The target is an acyltransferase from Verrucomicrobiota, possibly a single domain of it.

Target sequence: MSNVKADRHVKGDWWPHPIPPNVKFGEGFYCESAQIFRHLRSTKRRAVVIGDHVSCYAGCSFSVGENGQCTIGDFTLLNGALIMAEDKIDGRR

Starting binder: SRRSERRRLVGEETFEFEGRRYSARLYYDEDTDQYELEIRDENGRRQLVLVLGNPSRSSLLNLILRFVRRRGIPRPFPRVILRILLRMLRRYRQ

Folding the sequences together gives this model.
């Protein structure tokens, strides 16, 4: 079950901002705070594409540069993970 | 989407759980100094991927349990996964 509200704020989040609109996520996405996207610098429409049943714990961070894009596959548990995509990477299409 | 070019396979094992075979692949991402454990069933279907920035043993078990509880997966599977992860980290960590 997802903890992201219809306005894209995370339930119970201390962080005052919603998940950015260029972050796409599937069924059952869970994260402790939208602050994990605080370093998302990319303006691409699909800067981060997250699959179904993904969960983010322990202060993950998505560091996605101006031209960066990244994808997280289904059924992934991210635990304190740093996800870096400073430029578009062929292996992450 | 694929992650293959940015990460390196450092270990691969198989295991059985409740009569089914699974593969466990451990990858190392040199850019982030992080490990990733990928579990697939015998049909190649993705069951669980763990991306580990700070793999504390006790907090990992609780996180895996919460993750699988939301999916209805039987409780013993997380314990097996954690045991395999810790053994593979000991064996294959660079």
């Amino acid at each position: 079950m997802s903890n992201v509200k219809a306005d894209r704020h995370v339930k119970g989040d201390w962080w005052p901002h919603p998940i950015p609109p260029n972050v796409k996520f599937g069924e059952g996405f869970y994260c402790e705070s939208a602050q994990i996207f605080r370093h998302l610098r990319s303006t691409k429409r699909r800067a981060v594409v997250i699959g179904d049943h993904v969960s983010c714990y322990a202060g993950c961070s998505f560091s996605v540069g101006e031209n960066g894009q990244c994808t997280i596959g289904d059924f992934t548990l991210l635990n304190g993970a740093l996800i870096m995509a400073e430029d578009k990477i062929d292996g992450r299409r | 989407s694929r992650r293959s070019e940015r990460r390196r396979l450092v270990g691969e094992e198989t295991f059985e759980f409740e009569g089914r075979r699974y593969s466990a692949r451990l990858y190392y991402d040199e850019d982030t100094d992080q490990y990733e454990l990928e579990i697939r069933d015998e049909n190649g279907r993705r069951q669980l991927v763990l991306v580990l920035g700070n793999p504390s043993r006790s907090s990992l078990l609780n996180l895996i349990l919460r993750f699988v509880r939301r999916r209805g997966i039987p409780r013993p599977f997380p314990r097996v996964i954690l045991r395999i992860l810790l053994r593979m980290l000991r064996r294959y960590r660079q």

All structures and binding outcomes here are computed predictions, and none has been measured.

## Round 1

The binder's Asn54 sits in a loop, grazing the target's Asn79 and Gly80. What is the net effect of Asn54Ser on binding?

Essentially none is predicted, so the starting design remains the reference. Serine grazes the same residues, suggesting that little depends on this side chain.

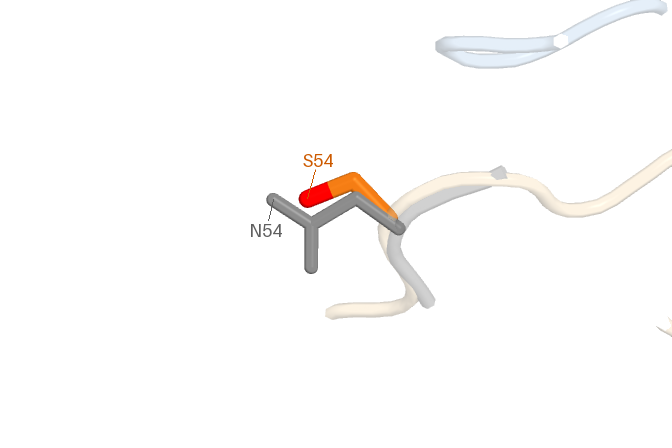
Asn54Ser, with the old side chain gray and the new one orange; target residues, blue in these close-ups, are too distant to appear. Only one of the repeated predictions is pictured each time, with dashes for its possible hydrogen bonds; the text counts only contacts that most of the models share.

## Round 2

Arg71, in the binder's first helix, rests against the target's His53 and Phe75. How does Arg71Gln compare with the reference in affinity?

It is predicted to outperform it, and becomes the new reference. Glutamine hydrogen-bonds to the target's His53, Ser55 and Gly28 backbone, while binder Ile73 settles against Phe75. A shorter, neutral amide that both donates and accepts hydrogen bonds probably suits this polar patch better.

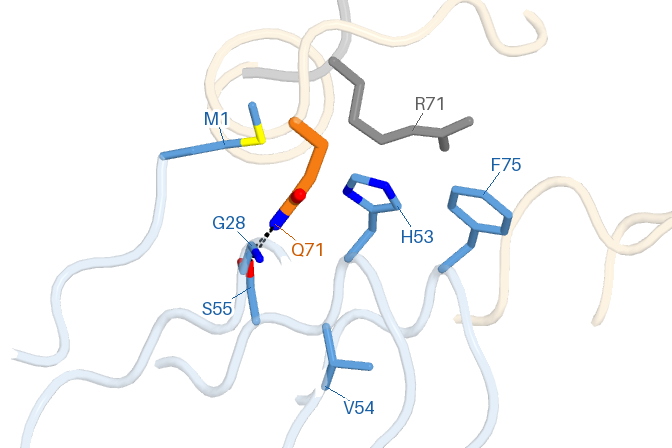
Arg71Gln among the target's Gly28, His53, Ser55 and Phe75.

## Round 3

On the binder's fourth strand, Gln47 brushes the target's Phe75, and Leu52 its Asn79. Could Gln47Asn + Leu52Val boost binding?

No, predicted binding drops sharply, and the pair is discarded. Both light touches persist, and binder Arg46 stops leaning on target Asp74. These small changes hardly explain the loss.

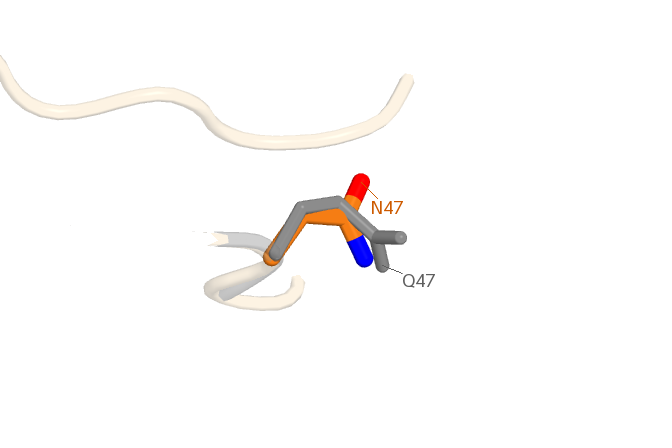
Gln47Asn, with no target residue near enough to draw.

## Round 4

The binder's Ser1 skims the target's Gln69, Cys70 and Ala85, and Arg46 hydrogen-bonds to Asp74's backbone and Thr76. Binder Leu50 lies against target Leu77, and Arg70 against Tyr30. What does Ser1Phe + Arg46Ala + Leu50Val + Arg70Tyr do to binding?

The prediction is a net loss, so the reference stays. Phe1 reaches the target's Thr71 and Ile83, Val50 keeps Leu77, and Tyr70 bonds to the backbone of Met1 and Asn3. Ala46, however, gives up arginine's hydrogen bonds, a plausible but unisolated cost.

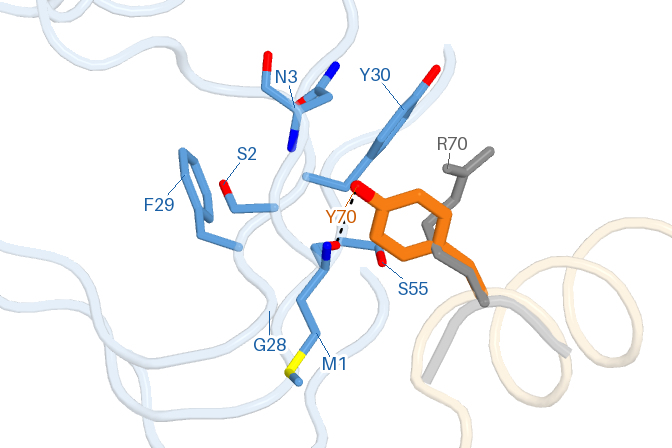
Arg70Tyr near the target's Met1, Asn3 and Tyr30.

## Round 5

Binder Asn54 now shares a backbone hydrogen bond with target Gly80. Phe67, in the first helix, covers the target's His53 to Ser55 and Phe75 to Leu77. How does Asn54His + Phe67Met measure up?

It closely matches the reference in predicted affinity and is not adopted. The pose shifts, His54 loses steady contact and Met67 keeps only Leu77. A new salt bridge from binder Arg66 to target Glu32 may compensate.

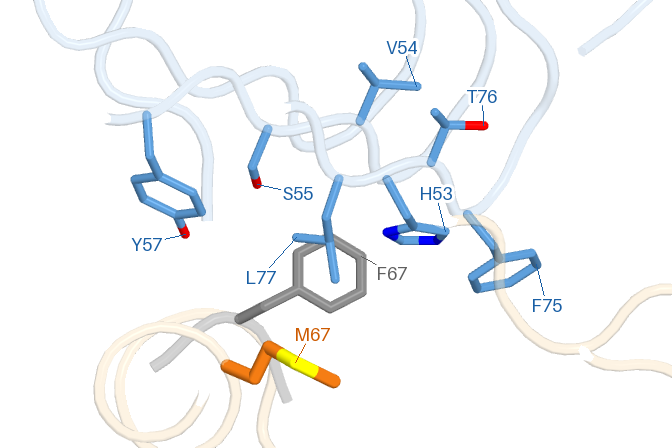
Phe67Met beside the target's Ser55, Phe75 and Leu77.

## Round 6

Val49, on the binder's fourth strand, pairs its backbone with the target's Phe75 and Leu77 and touches Thr76. Could Val49His tighten binding?

No, modelled binding stays level, and the reference is unchanged. Histidine keeps the pairing and adds a hydrogen bond to Thr76. The backbone probably matters more here than the side chain.

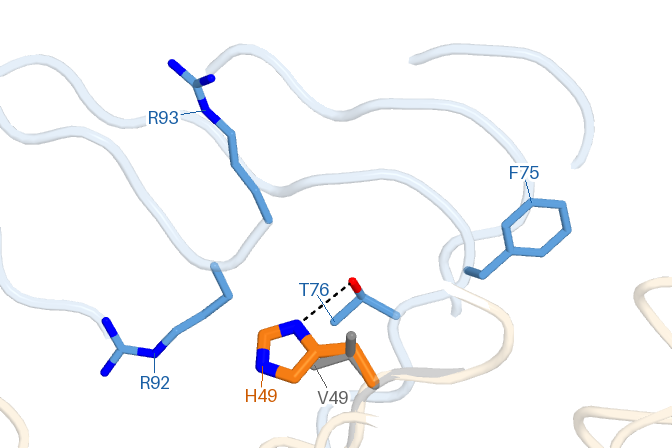
Val49His next to the target's Phe75 and Thr76.

## Round 7

Binder Val49 still pairs with the target's strand, while Leu63, in the first helix, meets the target's Tyr57 and Asn79. What is the net effect of Val49Thr + Leu63Val?

A gain is predicted, and this becomes the reference. Thr49 preserves the pairing, and Val63 additionally reaches Leu77. Binder Arg70 and Gln71 gain hydrogen bonds to the backbone of target Met1 and Val54, respectively. The smaller valine may let the helix seat more snugly, though either mutation could be responsible.

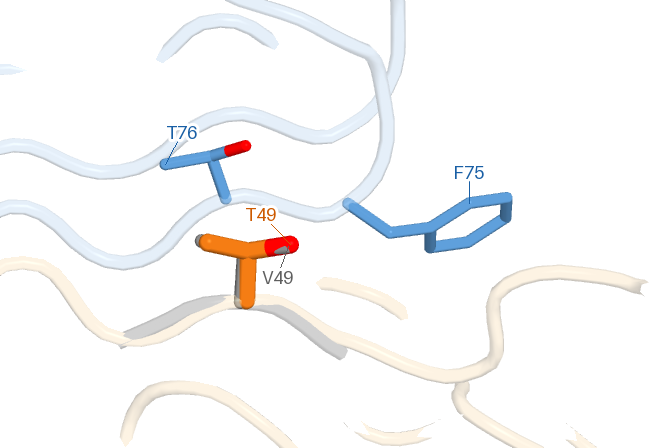
Val49Thr alongside the target's Phe75 and Thr76.

## Round 8

Glu18 lies in a binder loop with no lasting target contact. How does Glu18Lys compare with the reference?

Predicted affinity is about equal, and the reference holds. Lysine also stays clear of the target, which probably explains why reversing the charge matters so little.

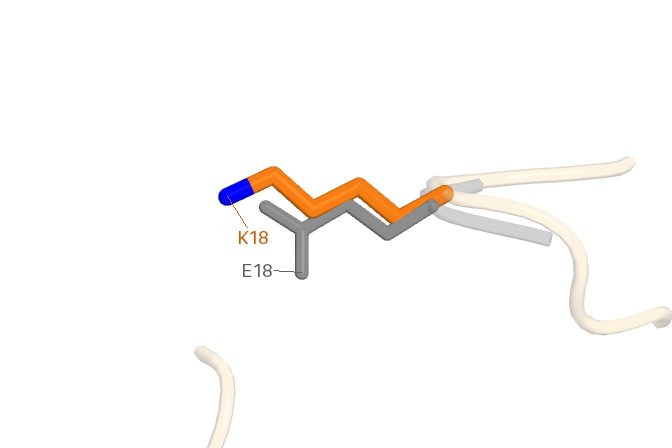
Glu18Lys, with no target residue within drawing range.

## Round 9

Leu52, on the binder's fourth strand, only glances off the target's Asn79. Could Leu52Tyr strengthen binding?

No, it is expected to weaken binding greatly and is dropped. Tyrosine touches Asn79 just as lightly, but binder Asn54 loses its backbone bond to target Gly80. Leucine may help position this strand, which would also fit round 3, although the contacts do not establish that.

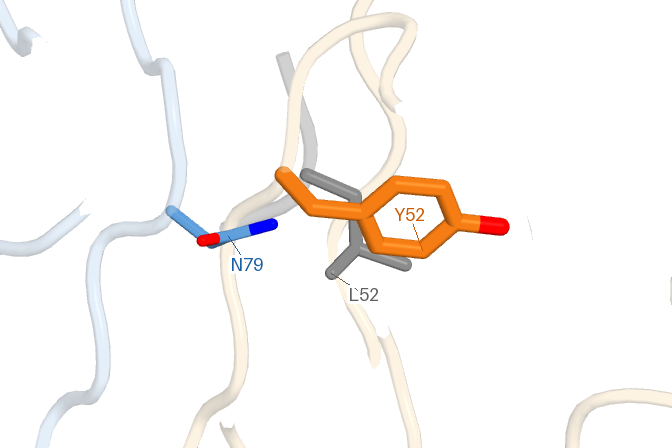
Leu52Tyr near the target's Asn79.

## Round 10

Binder Arg2 and Arg90 make no steady target contact. Gln34, on the third strand, touches the target's Ala81 and Leu82, while Val51, on the fourth, pairs with Leu77 and Asn79 and touches Leu78 and Ala81. What does Arg2Tyr + Gln34Asn + Val51Ile + Arg90Glu do to binding?

It brings a predicted gain and becomes the reference. Tyr2 finds the target's Ile83, and Ile51 extends to Thr76. Asn34 retains a hydrogen bond to Leu82's backbone, and Glu90 stays off the interface. Extra nonpolar contact may be the benefit, but no single mutation can take the credit.

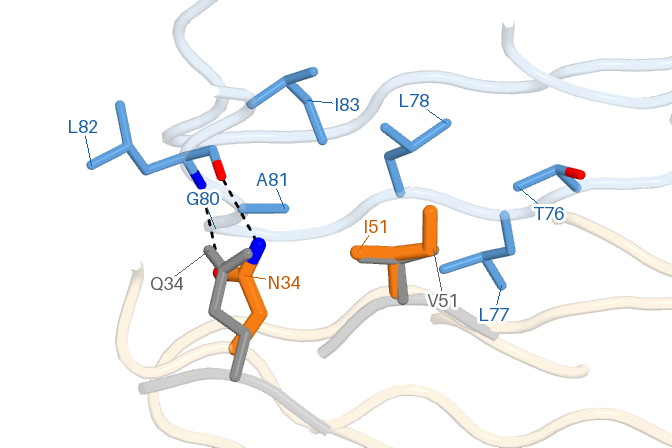
Val51Ile and Gln34Asn with the target's Thr76, Leu78, Ala81 and Leu82.

## Round 11

On the binder's fourth strand, Leu50 and Leu52 both brush the target's Leu77, and Leu52 also its Asn79. How does Leu50Phe + Leu52Lys fare?

It falls far short of the reference in predicted affinity and is discarded. No reliable binding arrangement emerges, so there are no contacts to interpret. Replacing Leu52 is again a suspect, though the bulkier Phe50 may contribute.

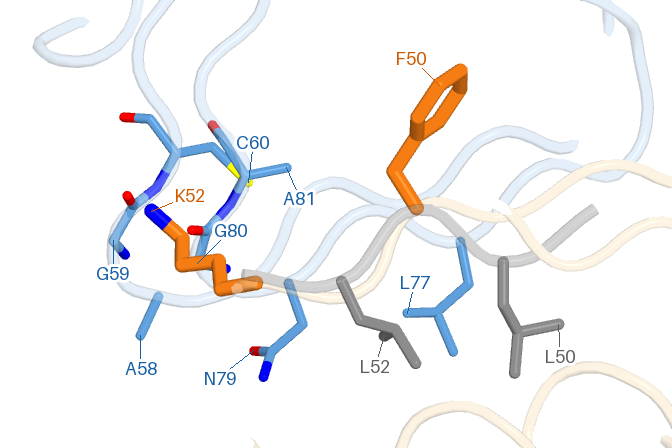
Leu50Phe and Leu52Lys, laid onto the reference pose, near the target's Leu77 and Asn79.

## Round 12

Binder Tyr2 touches target Ile83, and Leu48 grazes Phe75. In the first helix, Val63 meets target Asn79, while Arg66 forms a salt bridge with Glu32 and leans on Tyr57. Could Tyr2Arg + Leu48Lys + Val63Lys + Arg66Gln improve binding?

No, a steep loss is predicted, and the reference stays. The binder cannot be placed with any certainty. Putting charges where hydrophobic side chains sat, while removing the salt bridge's positive partner, offers several possible causes.

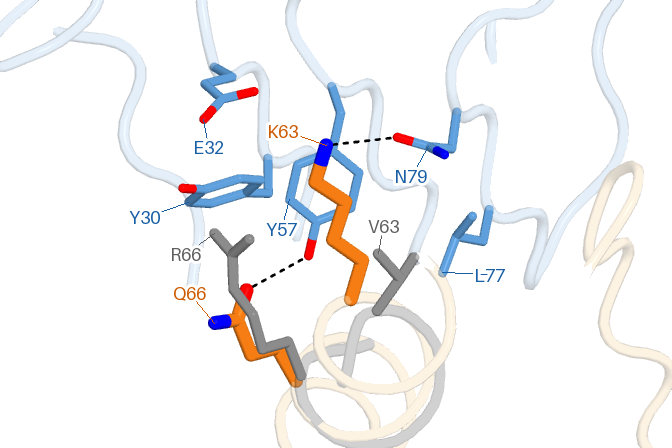
Val63Lys and Arg66Gln with the target's Glu32, Tyr57, Leu77 and Asn79.

## Round 13

The binder's loop residue Arg46 touches target Gly73 and bonds to Asp74's backbone. Binder Gln71 hydrogen-bonds to the target's Gly28, His53, Val54 and Ser55. What is the net effect of Arg46Ile + Gln71Arg?

A loss is predicted, so neither is kept. Ile46 has no stable contact, and Arg71 merely rests against Phe75, although binder Arg70 picks up bonds to Gly28 and Ser55. Round 2 suggests that losing glutamine is costly, and losing Arg46 may add to that.

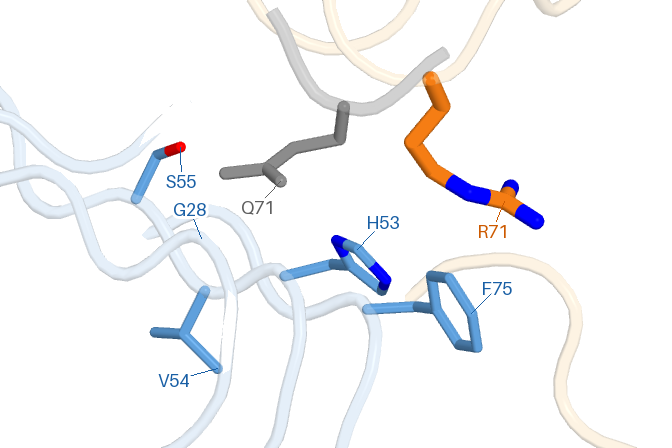
Gln71Arg amid the target's Gly28, His53, Val54, Ser55 and Phe75.

## Round 14

Val10, on the binder's first strand, has no steady target contact, and Gln47 only skims the target's Phe75. How does Val10Ile + Gln47Ile compare?

It is predicted to match the reference, which stays. The contacts at both positions are unchanged. This tolerance at 47 points to Leu52Val as the likelier cause in round 3.

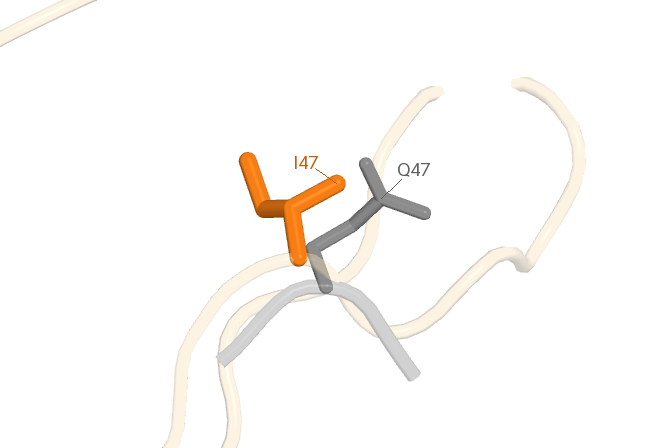
Gln47Ile, with no target residue close enough to show.

## Round 15

Neither Ser23, on the binder's second strand, nor Pro55, in a binder loop, stays in touch with the target. Could Ser23Val + Pro55Ala enhance binding?

No, binding is expected to stay level, and neither is adopted. Both remain off the interface. Binder Arg66 loses its salt bridge to target Glu32, suggesting that this link is dispensable.

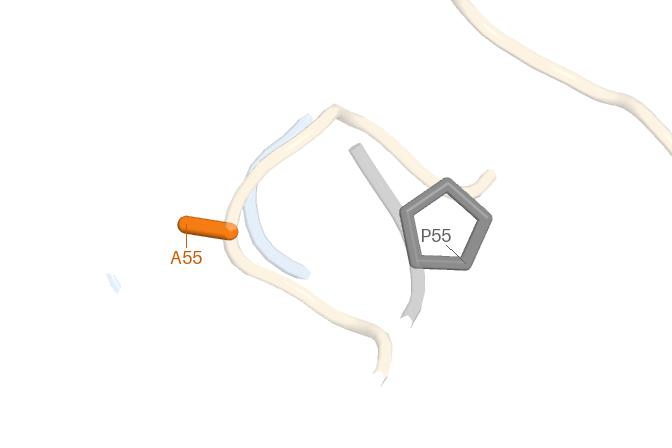
Pro55Ala, with the old binder laid onto the new pose and no target residue nearby.

## Round 16

Binder Leu48 grazes target Phe75, while Phe67 spreads across the target's Ser55, Tyr57, Phe75, Thr76 and Leu77. What does Leu48Val + Phe67Ala do to binding?

It causes a large predicted loss and is set aside. Val48 still grazes Phe75, but Ala67 reaches only Leu77, and binder Gln71 loses its bonds to His53 and Ser55. Alanine probably leaves a hollow that the longer methionine could partly fill, though Val48 may share the blame.

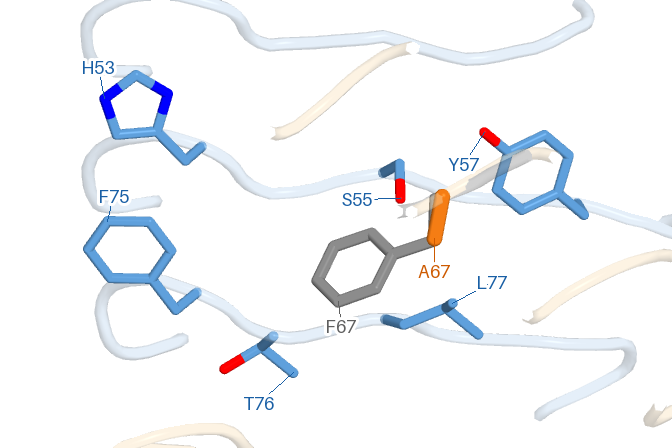
Phe67Ala facing the target's Ser55, Tyr57, Phe75 and Leu77.

## Round 17

Binder Ser1, Arg3 and Leu52 lightly touch the target at Thr71, at Arg93, and at Leu77 and Asn79, respectively. Binder Arg70 bonds to the backbone of target Met1 and lies against Tyr30. How does Ser1Met + Arg3Val + Leu52Arg + Arg70Gly stand against the reference?

Its predicted affinity is far lower, with no trustworthy pose, and it is dropped. Leu52 is replaced once more, and glycine may also loosen the helix, but the effects cannot be separated.

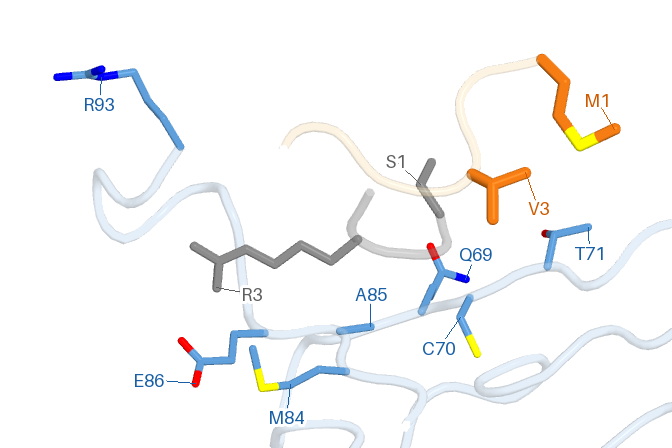
Ser1Met and Arg3Val, laid onto the reference pose, near the target's Thr71, Ala85 and Arg93.

## Round 18

The ring of binder Phe67 spans the target's Ser55, Tyr57 and Phe75 to Leu77. Could Phe67Asn boost binding?

No, it is predicted to reduce binding severely, and the reference stands. Asparagine hydrogen-bonds to Ser55 and touches Leu77 but abandons the rest, and binder Ile73 leaves Phe75. A small polar group apparently cannot replace hydrophobic bulk here.

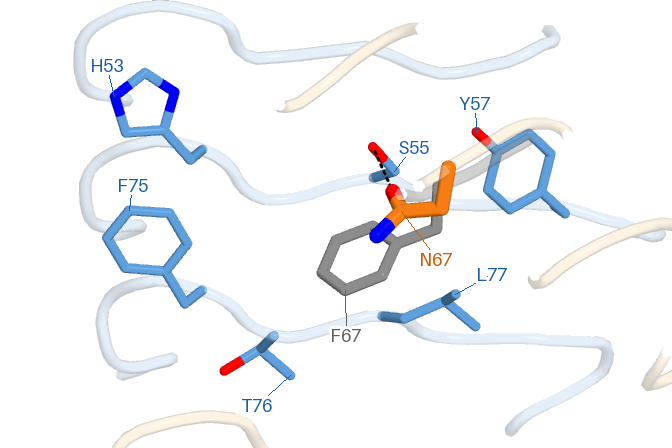
Phe67Asn beside the target's Ser55, Tyr57, Phe75 and Leu77.

## What the predictions favor

The best design comes from round 10 and carries Arg2Tyr + Gln34Asn + Val49Thr + Val51Ile + Leu63Val + Arg71Gln + Arg90Glu. It is predicted to bind far better than the start, with a confidently modelled interface.

Final binder: SYRSERRRLVGEETFEFEGRRYSARLYYDEDTDNYELEIRDENGRRQLTLILGNPSRSSLLNVILRFVRRQGIPRPFPRVILRILLRMLERYRQ

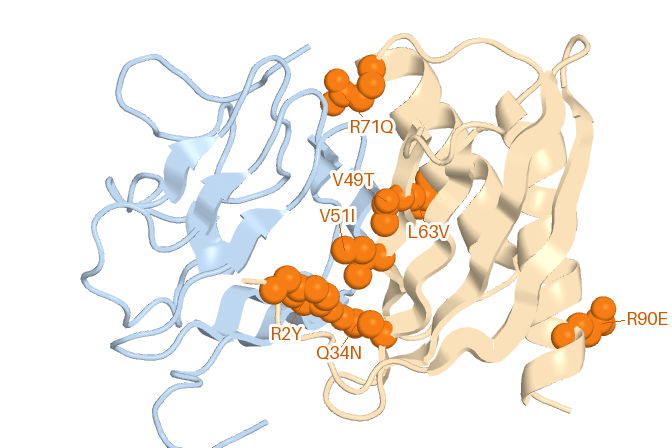
The final complex, with the target pale blue, the binder pale orange and side chains that differ from the start as orange spheres.

The predictions favor a binder strand whose positions 49, 51 and 53 pair with the target's backbone at Phe75, Leu77 and Asn79. Position 49 accepts varied side chains, while branched hydrophobic ones suit 51. Around the strand, binder Tyr2, Thr32 and Asn34 cover the target's Ala81 to Met84, and Arg46 holds Asp74's backbone.

On the helix, they favor a compact hydrophobic residue at 63, a large one at 67 over the target's Phe75 and Leu77, and glutamine at 71 to hydrogen-bond with His53 and Ser55.

They argue against small or polar residues at 67, arginine at 71 and, more tentatively, losing Arg46. Above all, they favor keeping Leu52: it scarcely touches the target, yet every variant replacing it is predicted to bind far worse.